Q: What surface of the target does this binder cover?

A: The target is an actinomycete transferase, and the helical minibinder lies across a face made largely of loops, with aromatic side chains to rest against and a few strands alongside. All structures and binding effects here are computed estimates, untested by experiment.

Q: Here is the target sequence: MSDQDRLYVRTAEFARVAERIEYVNTLTSRLNALPYDDKGSRDALLSEIIGKPVPSSVTVYPPFHTHHGLGIDFGEHVFVNQGCTFMDSMGQGGIRLGDGVLIGPKTNLIATDHPVEASQRSEYLTMASITIEANAWLGAAVTVLPGVTIGRGAVVGAGTVVTKDVPANTLVTGPAACERKRWDDSAT

And the starting binder: SEEMRKRIREILKRMLKIAKEVEIPGDPARLHNLFAQIPNEYLEEFADDLFEVMRAYRKRMAQ

In silico complex, binder last:
Amino acid sequence: MSDQDRLYVRTAEFARVAERIEYVNTLTSRLNALPYDDKGSRDALLSEIIGKPVPSSVTVYPPFHTHHGLGIDFGEHVFVNQGCTFMDSMGQGGIRLGDGVLIGPKTNLIATDHPVEASQRSEYLTMASITIEANAWLGAAVTVLPGVTIGRGAVVGAGTVVTKDVPANTLVTGPAACERKRWDDSAT
Amino acid sequence: SEEMRKRIREILKRMLKIAKEVEIPGDPARLHNLFAQIPNEYLEEFADDLFEVMRAYRKRMAQ
Repeated sequence: MSDQDRLYVRTAEFARVAERIEYVNTLTSRLNALPYDDKGSRDALLSEIIGKPVPSSVTVYPPFHTHHGLGIDFGEHVFVNQGCTFMDSMGQGGIRLGDGVLIGPKTNLIATDHPVEASQRSEYLTMASITIEANAWLGAAVTVLPGVTIGRGAVVGAGTVVTKDVPANTLVTGPAACERKRWDDSAT
Repeated sequence: SEEMRKRIREILKRMLKIAKEVEIPGDPARLHNLFAQIPNEYLEEFADDLFEVMRAYRKRMAQ
């Protein structure tokens, strides 16, 4: 996988990424129109979106939205509640969920951005990967920004915006993420 | 308030029961629905109880 953290708009690579995103939009539209209880059809579409078989132990409740799709990696027993958006990309824009991760409804994992300087915003996209390590639990309406690692067993309270790494076995709440508690790791 | 703390203890007791159960379909959604009822300002006070729920759930997923 590329080490790229920028994608310049006036390139053939960007054109291919844009075409992929358009295609993925057709897949998520179909996914989100499926009956709630048809996990088989949902998993088939999810597998096409992420470019590999989704583990049968994973549950993703619609509606679900992505960006590129191929940067998403689900561990075993991951649960994603309804209304979530995973804005992944190629290269350094991956989103990886470890085993047993629980994601509350309307939570956004955003691995892509634009340059801060206005004159550059239409010239390239930026990307930095998100890792949610095993057994982390994100509440409802959480936003995780590019480049963040949420450590194993961490808990993120509802409505929190996470801009920096969260250590393992740590409770943070928001709205701007702030550490509230850290547990002894002896029982993990 | 003391009434809110009593309710949170009931919520966490129910979450712990769900986290330990082997044959309940829809377990993660039920856990999330109960978790959502705990106001953020109380999470630190009850963090150890919440951690016990997470440990129980993780242990079950390893079986």

Is A29Q/A47G predicted to help or hurt binding? Binder A29 rests on target F79, while binder A47 meets target K181 and W183, its backbone hydrogen-bonding to W183.

A: Neither, so the starting design remains the running best. Q29 adds target Y61, G47 loses W183, and binder R55 gains a salt bridge with target D185. The gains and losses may cancel.

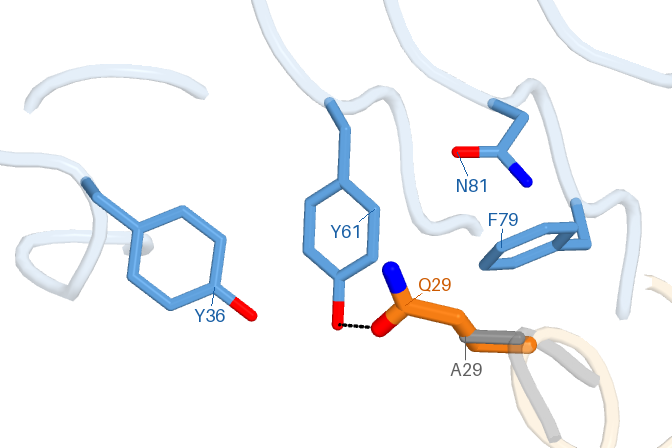
Binder A29Q, with the old side chain gray, the new one orange, and target residues including Y61 and F79 blue. Each close-up shows one of several predicted models, with close polar atoms joined by dashes; the discussion ignores those that don't recur across predictions.

Q: Binder P28 touches target F79, and binder F51 touches target W183. Do the predictions sort P28T/F51K as stronger, weaker or unchanged?

A: A stronger predicted binder, and it becomes the running best. T28 keeps F79, and K51 keeps W183 while hydrogen-bonding to target N169. Binder P25 and R58 gain contacts, though binder A29 leaves F79. Lysine may suit this spot by pairing a long nonpolar stem with a polar tip, but neither mutation is isolated.

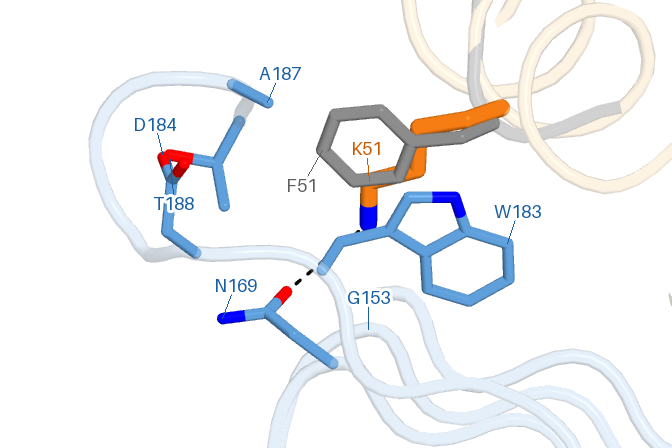
Binder F51K beside target N169 and W183.

Q: Binder L43 sits on target L171, and binder M54 on target W137, G153 and V155. Suppose I claim L43V/M54V is predicted to bind better. Do you agree?

A: I disagree; it is predicted to bind worse. V43 touches target L171 and T173, but V54 retains only W137, and binder N40 loses its packing. The shorter, branched side chains may fit less well, though the blame cannot be divided.

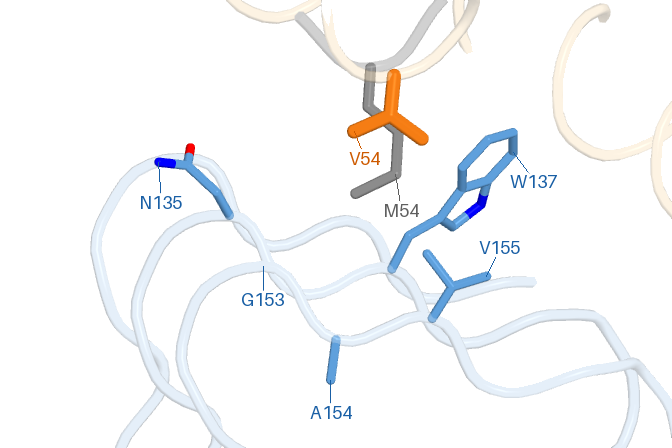
Binder M54V near target W137, G153 and V155.

Q: Binder Y57 leans on target L102. Which is expected to bind more tightly, Y57I or the running best?

A: Neither; they look equivalent, so Y57 stays. I57 keeps L102 and also reaches target W137, suggesting that this contact needs no aromatic ring.

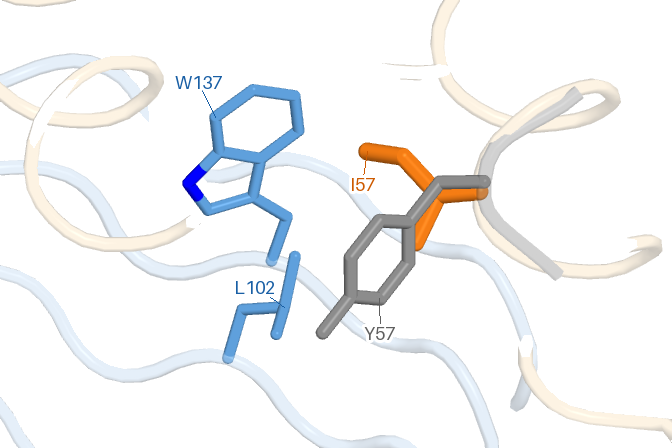
Binder Y57I with target L102 and W137.

Q: Binder N40, in the third helix, meets target G157 and T173 and hydrogen-bonds to the backbone of target A158. Is predicted binding worse after N40P?

A: No, it is about the same, and N40 is retained. Proline only grazes A158 and T173, while binder L43 picks up T173. That contact, or proline's rigidity, might offset the lost hydrogen bond.

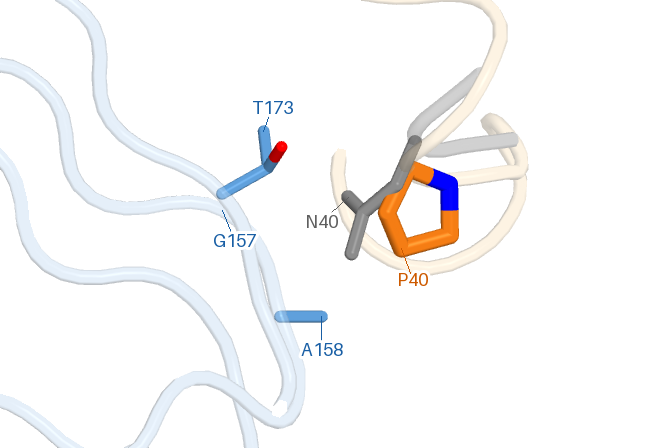
Binder N40P beside target G157, A158 and T173.

Q: Binder R55 hydrogen-bonds to the backbone of target A187. What is the net effect of R55S?

A: No net effect on computed binding, so the running best stands. Serine makes no lasting target contact, and binder R58 loses its bond to target T188. These bonds to the target's tail probably contribute little.

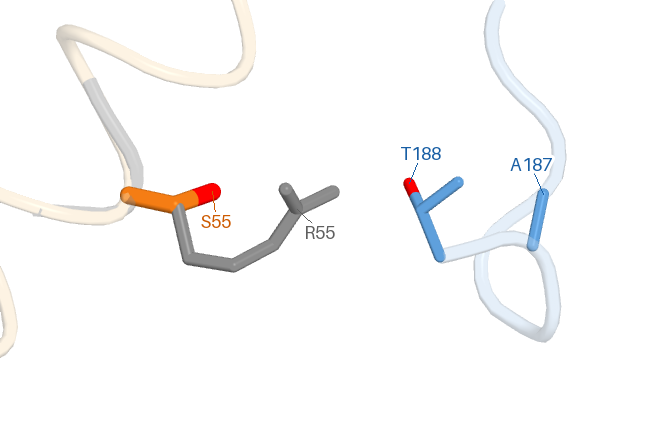
Binder R55S near target A187 and T188.

Q: Binder D48 forms a salt bridge with target K181 and a hydrogen bond with target W183. Does D48L help or hurt?

A: Neither, by prediction, and D48 stays. Leucine gives up both interactions and merely brushes W183. Water competes for charged groups, which may explain why losing the pair costs so little.

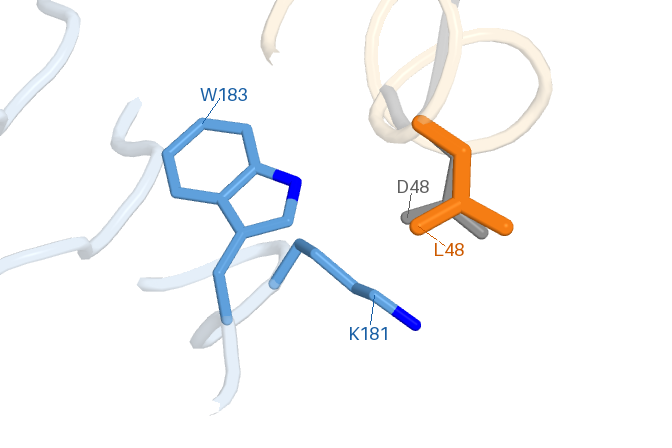
Binder D48L with target K181 and W183.

Q: Binder P25 lies against target T59 and Y61, and binder K51 engages target N169 and W183. Is P25L/K51T stronger, weaker or unchanged?

A: Far weaker in the predictions. L25 touches target K39 and T59, leaving Y61. T51 hydrogen-bonds to W183 and reaches target A187 but loses N169, and binder M54 comes off target V155. Losing either proline's constraint or lysine's reach could be responsible.

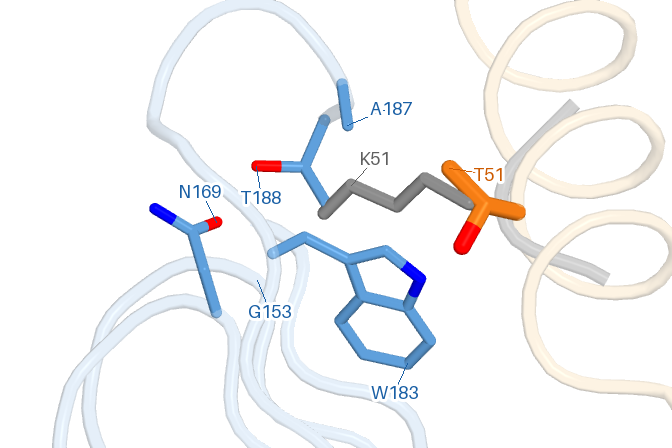
Binder K51T among target N169, W183 and A187.

Q: N40Y/K51N replaces the binder side chains that bond to target A158 and N169. Agree or disagree that this candidate beats the running best?

A: Disagree; its modelled binding is worse. Y40 shifts to target G174 and P175, N51 keeps only target W183, and binder L43 leaves target L171. Both hydrogen bonds vanish, a plausible cost that cannot be assigned to one mutation.

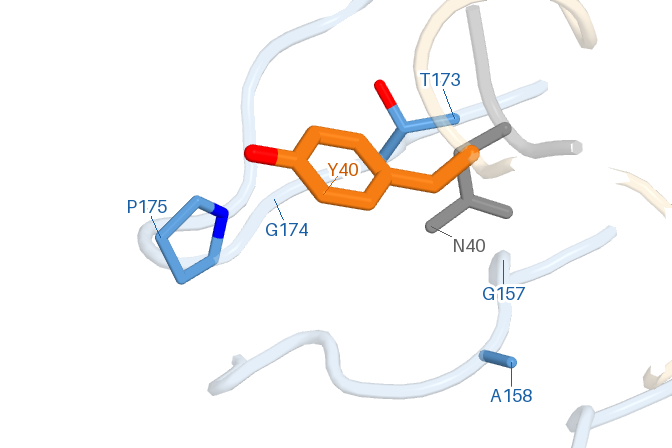
Binder N40Y near target A158, G174 and P175.

Q: Binder M54 covers target W137, G153 and V155, while binder R58 touches target N135 and bonds to the backbone of target T188. Which is predicted to bind more tightly, M54T/R58G or the running best?

A: The M54T/R58G candidate, which becomes the running best. T54 keeps only W137, G58 scarcely reaches N135, and binder D48 loses its hydrogen bond to target W183. The contacts do not explain this gain.

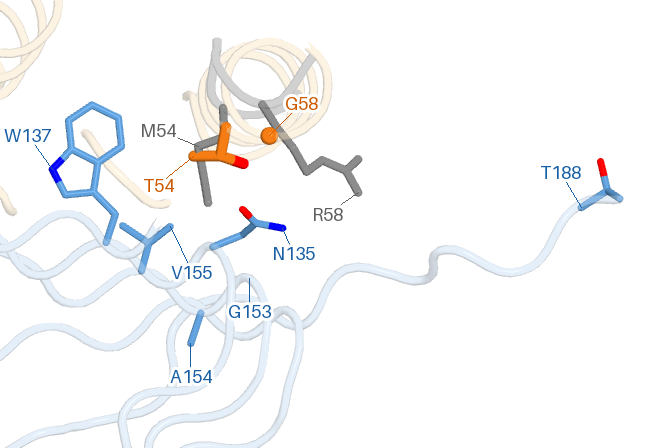
Binder M54T/R58G with target N135, W137, V155 and T188.

Q: Binder N40 still meets target G157, A158 and T173. Does N40Q make a worse predicted binder?

A: Yes, it does. Glutamine hydrogen-bonds to the backbones of target A158 and G174, but it leaves G157, and binder L43 loses target L171. The longer side chain may disturb nearby packing by more than the added bond repays.

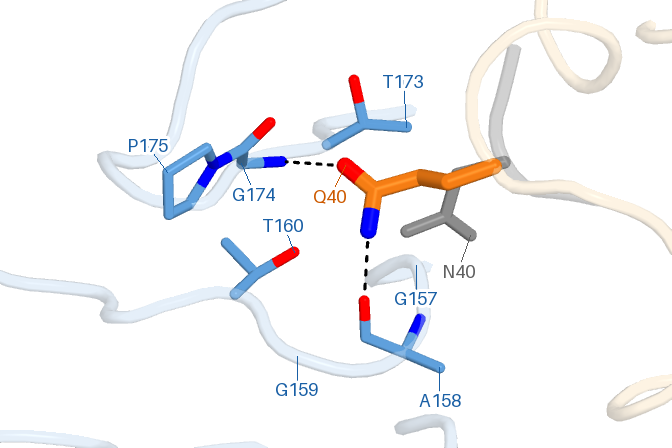
Binder N40Q beside target A158, T173 and G174.

Q: Binder E44 rests against target R180, on a strand. What is the net effect of E44Y?

A: A net loss in expected binding. Tyrosine touches both R180 and target K181, but it removes a negative charge that probably complements these positive residues.

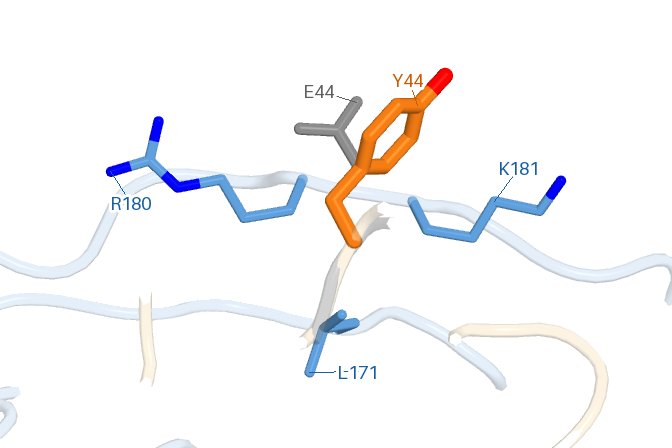
Binder E44Y with target L171, R180 and K181.

Q: Binder H32, in the second helix, nestles among target F79, L102, I103 and W137. Does H32D help or hurt?

A: It helps predicted binding and joins the running best. Aspartate trades that packing for hydrogen bonds to target N81 and W137, and binder A29 regains F79. A compact acceptor seems well matched to the amide and indole donors here.

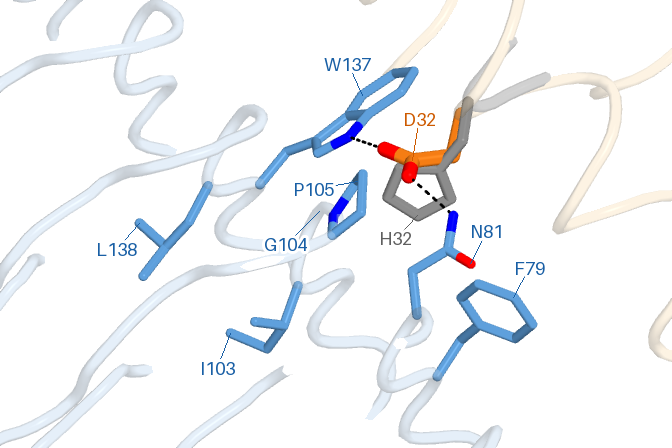
Binder H32D among target F79, N81 and W137.

Q: Binder Y57 still leans on target L102. Where does Y57W fall: stronger, weaker or unchanged?

A: Weaker, as computed. Tryptophan keeps L102, and binder M61 gains target G100, so the contacts show no clear cause. Since isoleucine is tolerated in an earlier candidate, excess bulk is one possibility.

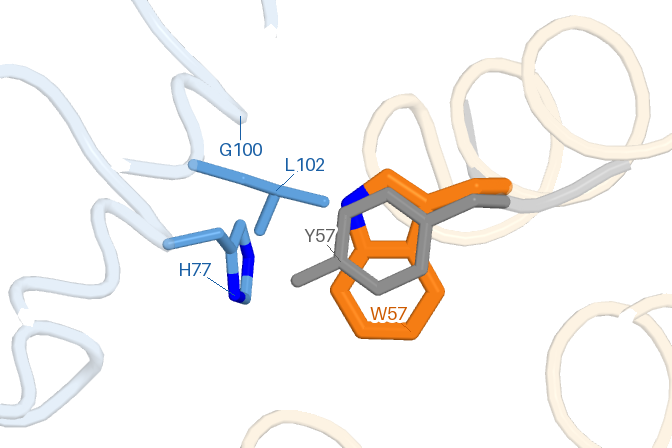
Binder Y57W near target H77, G100 and L102.

Q: Binder N40 bonds to target A158, and binder K51 engages target N169 and W183. Would you agree that N40P/K51L improves on the running best?

A: No; it is predicted to bind worse. P40 only skims target A158 and T173, and L51 keeps W183 without the N169 bond. N40P alone looks neutral, which points toward K51L, although that comparison uses an earlier running best.

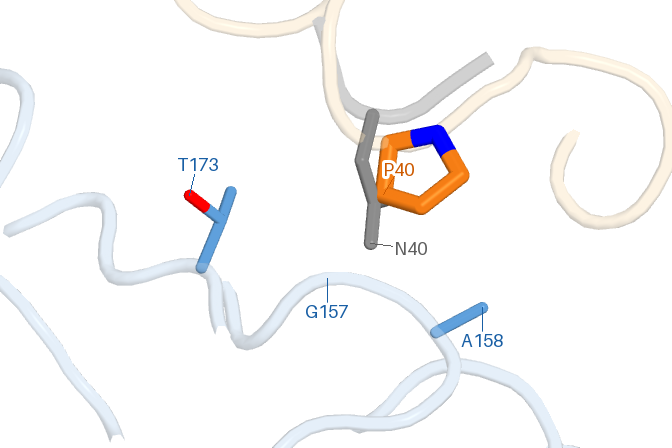
Binder N40P with target G157, A158 and T173.

Q: Binder T28 touches target F79. Which has the tighter predicted binding, T28L or the running best?

A: The running best does. Leucine keeps F79 and adds target L102, while binder Y57 gains target G100. The added contacts do not account for the loss, though leucine may crowd the site.

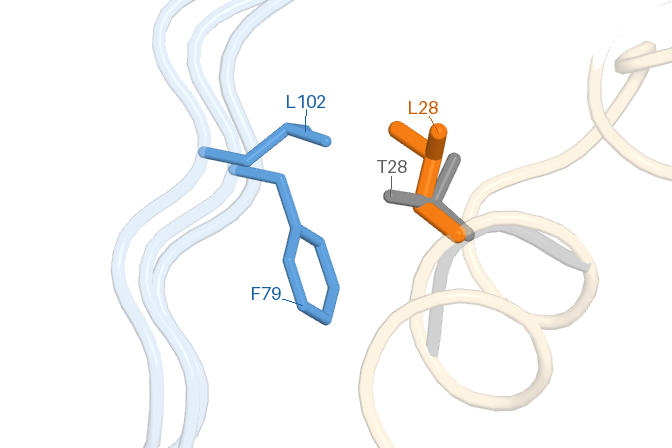
Binder T28L beside target F79 and L102.

Q: Which design is best overall?

A: The one carrying P28T/H32D/F51K/M54T/R58G. It is predicted to bind far better than the starting design, with a confidently modelled interface.

Its sequence is: SEEMRKRIREILKRMLKIAKEVEIPGDTARLDNLFAQIPNEYLEEFADDLKEVTRAYGKRMAQ

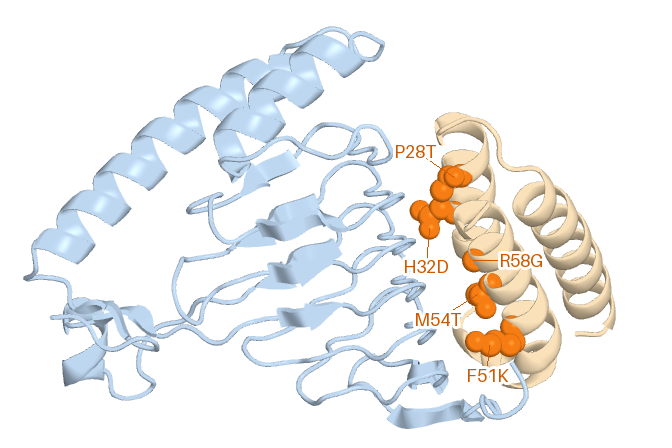
The whole final complex, with the target pale blue, the binder pale orange, and side chains that differ from the start as orange spheres.

Q: What does this target want from a binder?

A: The predictions favor covering its aromatic residues. Binder M15, L31, F35 and T54 gather around target W137, binder T28 and A29 cover target F79, and binder A47 and K51 meet target W183. Of these, M15, L31 and F35 are never varied, so their importance is inferred from contacts alone.

Around that packing, they favor well-placed polar groups on the binder. Aspartate at 32 has the clearest support, and glutamate at 44 fares better than tyrosine beside target R180. Lysine at 51 reaches target N169, and every candidate replacing it fares worse, though always with a second mutation. Threonine at 28 likewise arrives with a partner, and T54 and G58 are supported only together.

The predictions discourage extra bulk: leucine at binder position 28, glutamine and perhaps tyrosine at 40, and tryptophan at 57, where tyrosine or isoleucine suffices. Binder positions 48 and 55 tolerate the substitutions tried. On this surface, suitable size and charge appear to matter more than simply touching more of the target.